Target, minor capsid protein: MVEVISKPLNLEKIVTTIKQTGIPCFDMSIGRDEVYENKTFFIYIDDGELMPSLHANQYHKRFTLMFITRENSLFNELELIENLKLCRLIFDSSEVENGQLVNTEEKAIVRTYYFHQLIKIER

Starting nanobody binder, numbered sequentially along its chain: QVQLQESGGGLVQAGGSLRLSCAASGRSFRYLDFGWYRQAPGKEREFVATIDNDDITNYADSVKGRFTISRDNAKNTVYLQMNSLKPEDTAVYYCAAKLGVPNVIPYLGSNFQYWGQGTQVTVSS

All structures and effects on binding here are a prediction model's informed guesses, not measurements.

## Mutant 1

Q: Might changing the binder's N to G at position 103 and Q to R at position 113 weaken binding?

A: No; predicted binding improves, and this mutant becomes the template, the best design so far. Binder R113 trades a hydrogen bond to target Y114 for packing against it and a salt bridge with E95. Binder G103 gives up target R32 and V35 but keeps the backbone hydrogen bond to V102. The new charge pair may help, though neither change is tested alone.

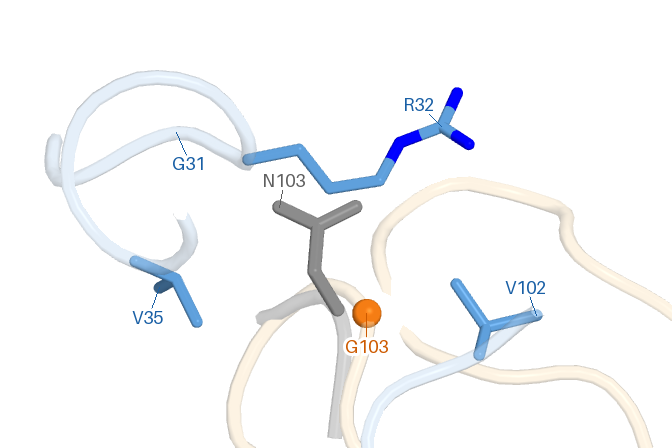
N to G at position 103 near target R32, V35 and V102, with old side chains gray, new ones orange and target residues blue. Only one of the repeated predictions is pictured each time, with dashes for its possible hydrogen bonds; the text follows the consensus of the predictions, so the two can differ.

## Mutant 2

Q: Are D to E at position 54, I to E at 56, G to E at 100 and Y to Q at 107 harmful or helpful?

A: Neither; the prediction is roughly neutral, and the template stays. Binder positions 54 and 56 let go of target R32, and Q107 holds only target N98. New packing on target M28 may compensate.

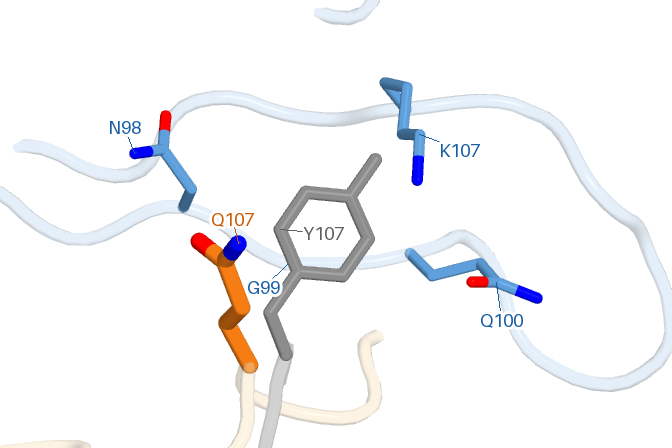
Y to Q at position 107, with target N98, G99, Q100 and K107.

## Mutant 3

Q: How does affinity compare after Y to N at position 31, L to I at 99, V to L at 101 and P to K at 106?

A: This mutant is predicted to outperform the template and replaces it. The pose shifts, and binder K106 forms a backbone hydrogen bond with target Q100, plausibly because lysine has the amide hydrogen that proline lacks. Binder N31 trades hydrophobic packing for a hydrogen bond to target D47, while binder I99 and L101 share target M66. Binder G26 also gains bonds to target E49. No single change can take the credit.

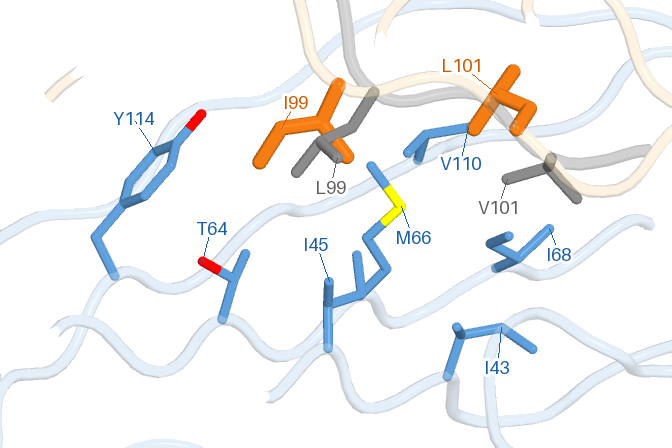
V to L at position 101 and L to I at 99, near target T64, M66 and V110.

## Mutant 4

Q: Should we expect poorer binding from R to S at position 27, P to A at 102, V to E at 104 and I to M at 105?

A: Yes, far poorer binding is expected, and the binder cannot be placed reliably. In the template, R27 pairs with target D47, while P102, V104 and I105 cover a largely hydrophobic target patch including I30, V35 and F41. Losing the salt bridge and putting charge into that patch are plausible costs.

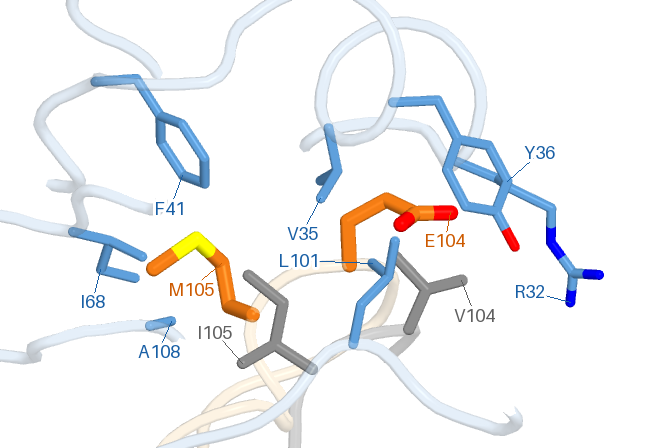
V to E at position 104 and I to M at 105, laid onto the template's pose near target R32, V35 and F41.

## Mutant 5

Q: Do L to K at position 108 and N to D at 111 help or harm the complex?

A: They are predicted to harm it greatly. Binder L108 lies along target N98, G99, Q100 and K107, whereas its replacement only grazes N98, perhaps repelled by target K107. Binder position 111 stays marginal either way.

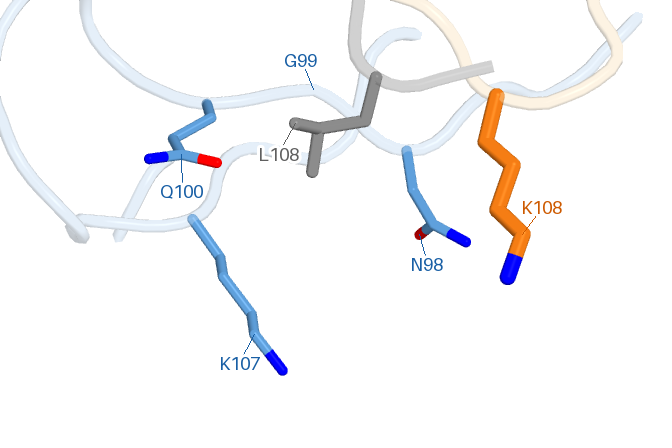
L to K at position 108, with target N98, G99, Q100 and K107.

## Mutant 6

Q: How does a mutant with N to W at position 53 and G to D at 103 measure up?

A: Its predicted affinity falls short of the template's. Binder D103 gains a salt bridge with target R32, while W53 finds no lasting partner and G26 loses a bond to target E49. The contacts explain little; the loop may need glycine's flexibility.

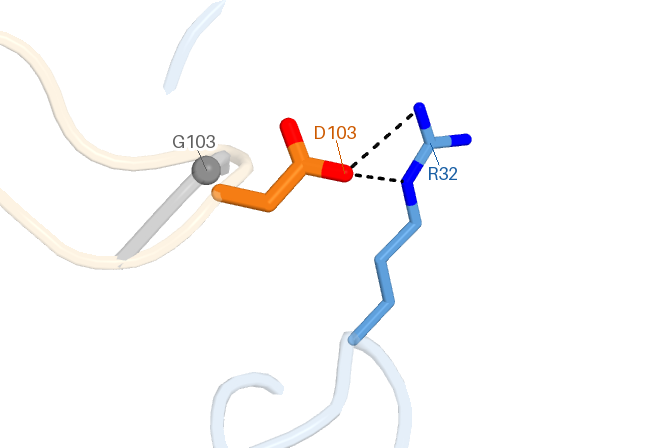
G to D at position 103, with target R32.

## Mutant 7

Q: Might S to D at position 28 and I to Y at 99 weaken binding?

A: Yes, much weaker binding is expected. Binder D28 brings negative charge next to target D47, and the bulkier Y99 leaves target T64 and M66 for I45 as the pose shifts. Repulsion, crowding or both could be responsible.

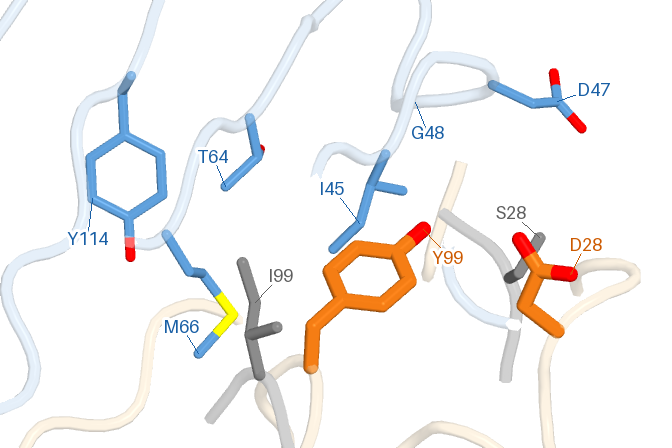
I to Y at position 99 and S to D at 28, near target I45, D47, T64 and M66.

## Mutant 8

Q: Are P to G at position 102 and V to I at 104 helpful or harmful?

A: Harmful, by prediction. The binder's proline ring rests on target I30, F41, I43 and I68, and glycine keeps none of this packing. Binder I104 retains the backbone bond to target V102 but packs only against V35. Reduced hydrophobic burial is a likely cause.

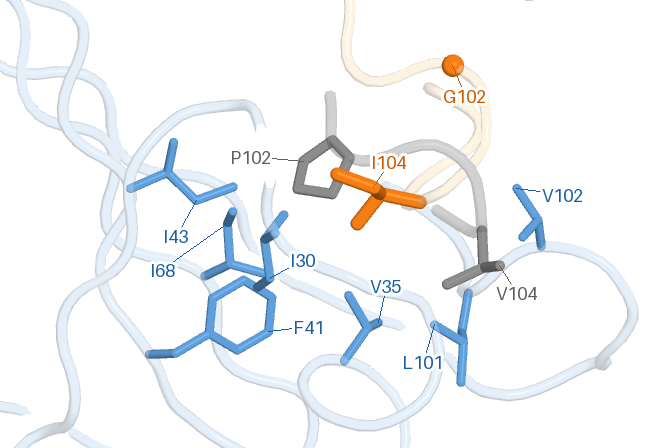
V to I at position 104 and P to G at 102, near target I30, V35, F41 and I43.

## Mutant 9

Q: Where do N to R at position 31 and Y to L at 107 leave affinity?

A: Far below the template's, the model predicts. No trustworthy pose emerges, so the cause is uncertain. The changes put at risk binder N31's hydrogen bond to target D47 and binder Y107's packing against target E97.

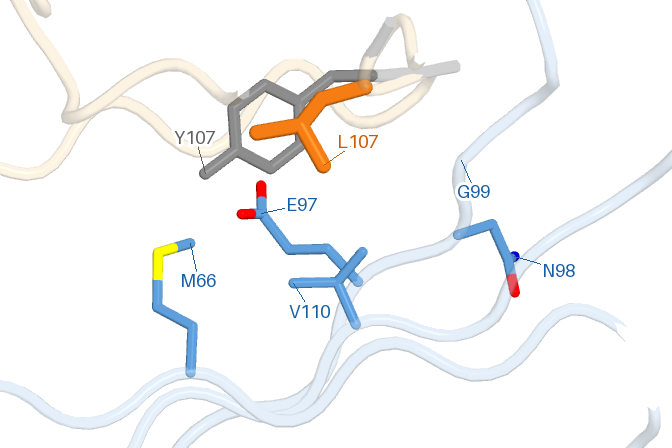
Y to L at position 107, near target M66, E97 and V110.

## Mutant 10

Q: Would G to K at position 100 and L to Y at 101 make a poorer binder?

A: Yes, a far poorer one is predicted, with no dependable pose. The template's L101 sits against target M66 and V110, and its G100 skims M28 and M66. This nonpolar surface may not accommodate an added charge or a large ring.

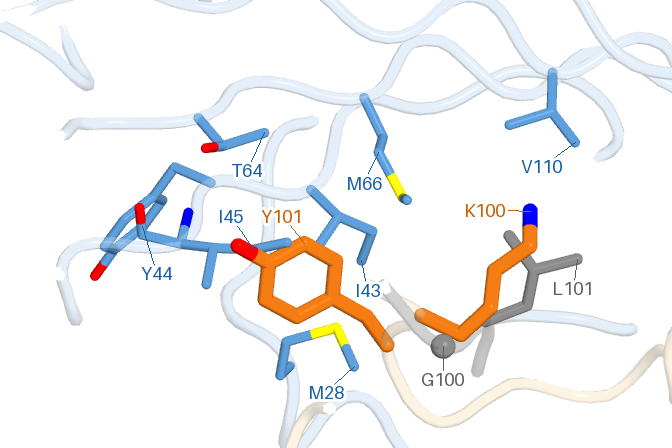
L to Y at position 101 and G to K at 100, laid onto the template's pose near target M28, M66 and V110.

## Mutant 11

Q: Does the complex gain or suffer from K to S at position 98 and G to T at 109?

A: It is predicted to suffer badly, and the binder's placement becomes uncertain. Serine cannot reproduce binder K98's salt bridge with target E97, and threonine may constrain the loop beside target N98.

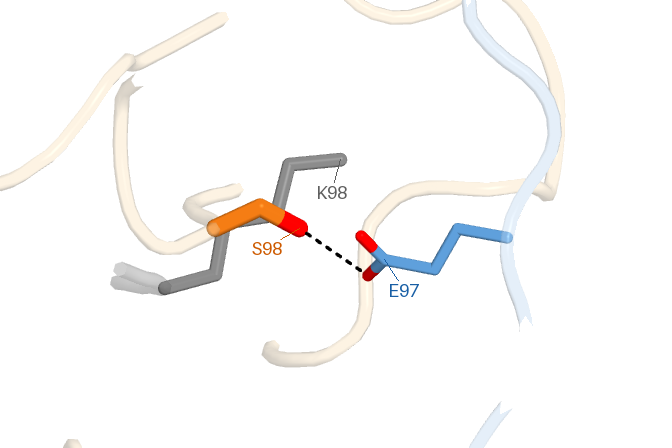
K to S at position 98, with target E97.

## Mutant 12

Q: How does affinity fare with G to T at position 26, N to L at 53, P to V at 102 and I to Y at 105?

A: It is predicted to fall far short of the template's. In a shifted pose, binder V102 and Y105 leave the hydrophobic patch around target F41, and binder T26 lacks glycine's bonds to target E49. The patch seems to demand a particular shape as well as nonpolar character.

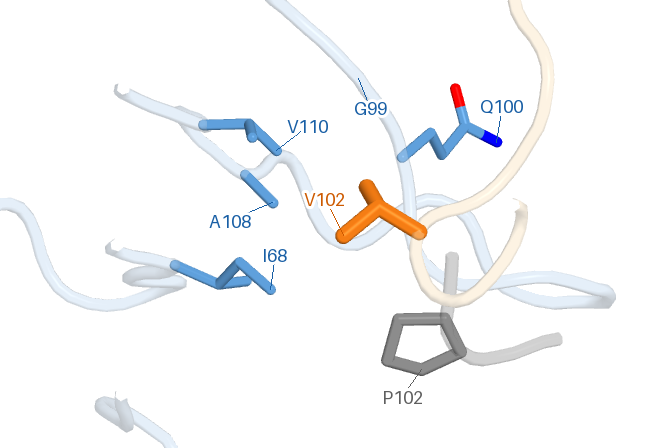
P to V at position 102, with the old binder laid onto the new pose near target I68, Q100 and V110.

## Mutant 13

Q: Might V to I at position 104 and Y to F at 107 reduce binding?

A: Yes, poorer binding is expected. Binder I104 keeps valine's partners and F107 adds target V110, so local contacts do not explain it. Farther away, binder G26 and N31 lose their hydrogen bonds to target E49 and D47, which may matter more.

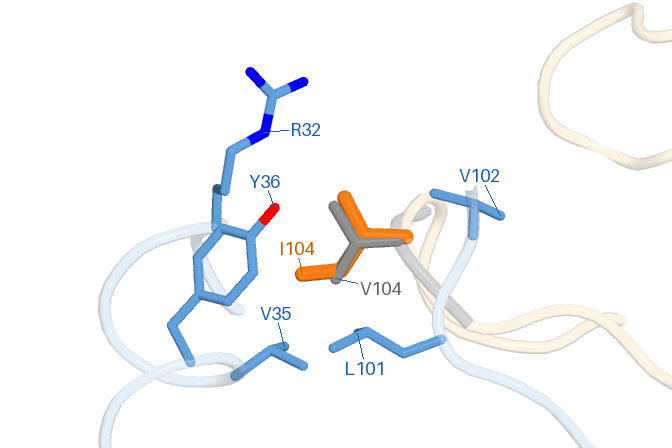
V to I at position 104, with target R32, V35, Y36, L101 and V102.

## Mutant 14

Q: Are D to G at position 55 and S to N at 110 harmful or helpful?

A: Helpful, by prediction, and this mutant becomes the template. Neither position touches the target consistently before or after, and binder V104 loses its packing on target Y36. The contacts do not account for the gain; an effect on loop shape or overall charge is possible.

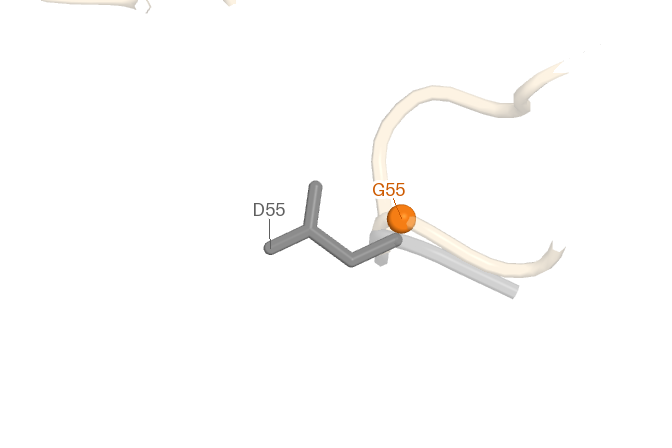
D to G at position 55, with no target residue near enough to draw.

## Mutant 15

Q: How does a mutant with I to N at position 105 and L to E at 108 compare with the template?

A: Its predicted affinity is far lower. The binder shifts, its N105 exchanging packing on target V35 and F41 for a backbone bond to Q100, while its E108 leaves the target strand around N98. Polar side chains appear to be poor substitutes for this hydrophobic pair.

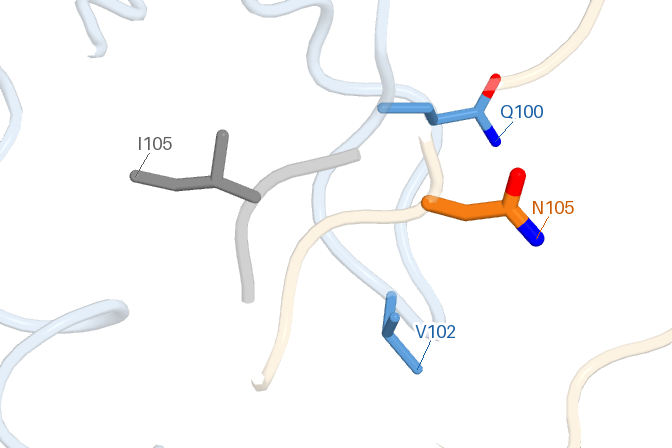
I to N at position 105, with the old binder laid onto the new pose near target Q100 and V102.

## Mutant 16

Q: Could G to E at position 26 and Y to N at 107 weaken binding?

A: Yes, far weaker binding is expected. Binder E26 loses the backbone bonds to target E49, possibly through charge repulsion or, since threonine also loses them, a need for glycine. The smaller binder N107 only brushes target E97.

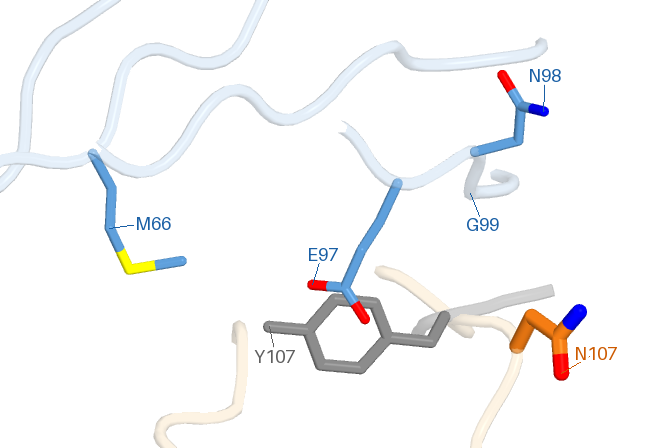
Y to N at position 107, with target M66, E97, N98 and G99.

## What the target wants

The best design is mutant 14, which also carries the changes of mutants 1 and 3 and is predicted to bind far better than the start, with a confidently modelled interface.

Final sequence: QVQLQESGGGLVQAGGSLRLSCAASGRSFRNLDFGWYRQAPGKEREFVATIDNDGITNYADSVKGRFTISRDNAKNTVYLQMNSLKPEDTAVYYCAAKIGLPGVIKYLGNNFRYWGQGTQVTVSS

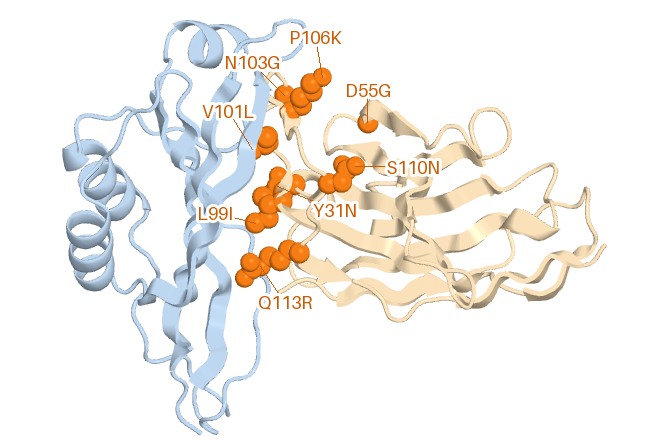
The final complex, with the target pale blue, the binder pale orange and side chains that differ from the start as orange spheres.

The predictions favor a hydrophobic core in the binder's third binding loop, CDR3: I99 and L101 on target M66, P102 on target I30, I43 and I68, and V104 and I105 around target V35. Binder V104, K106 and L108 make backbone hydrogen bonds with target V102, Q100 and N98. Alongside, positive binder K98 and R113 pair with target E97 and E95, and binder Y107 rests against E97.

In CDR1, they favor binder G26 bonded to target E49, with positive R27 and small, neutral S28 and N31 gathered around target D47.

Because every mutant combines changes, rules for single positions remain inferences. The predictions argue against acidic residues near target D47 and E49, charges at binder positions 104 and 108, aromatic rings at 99, 101 and 105, and replacing binder P102.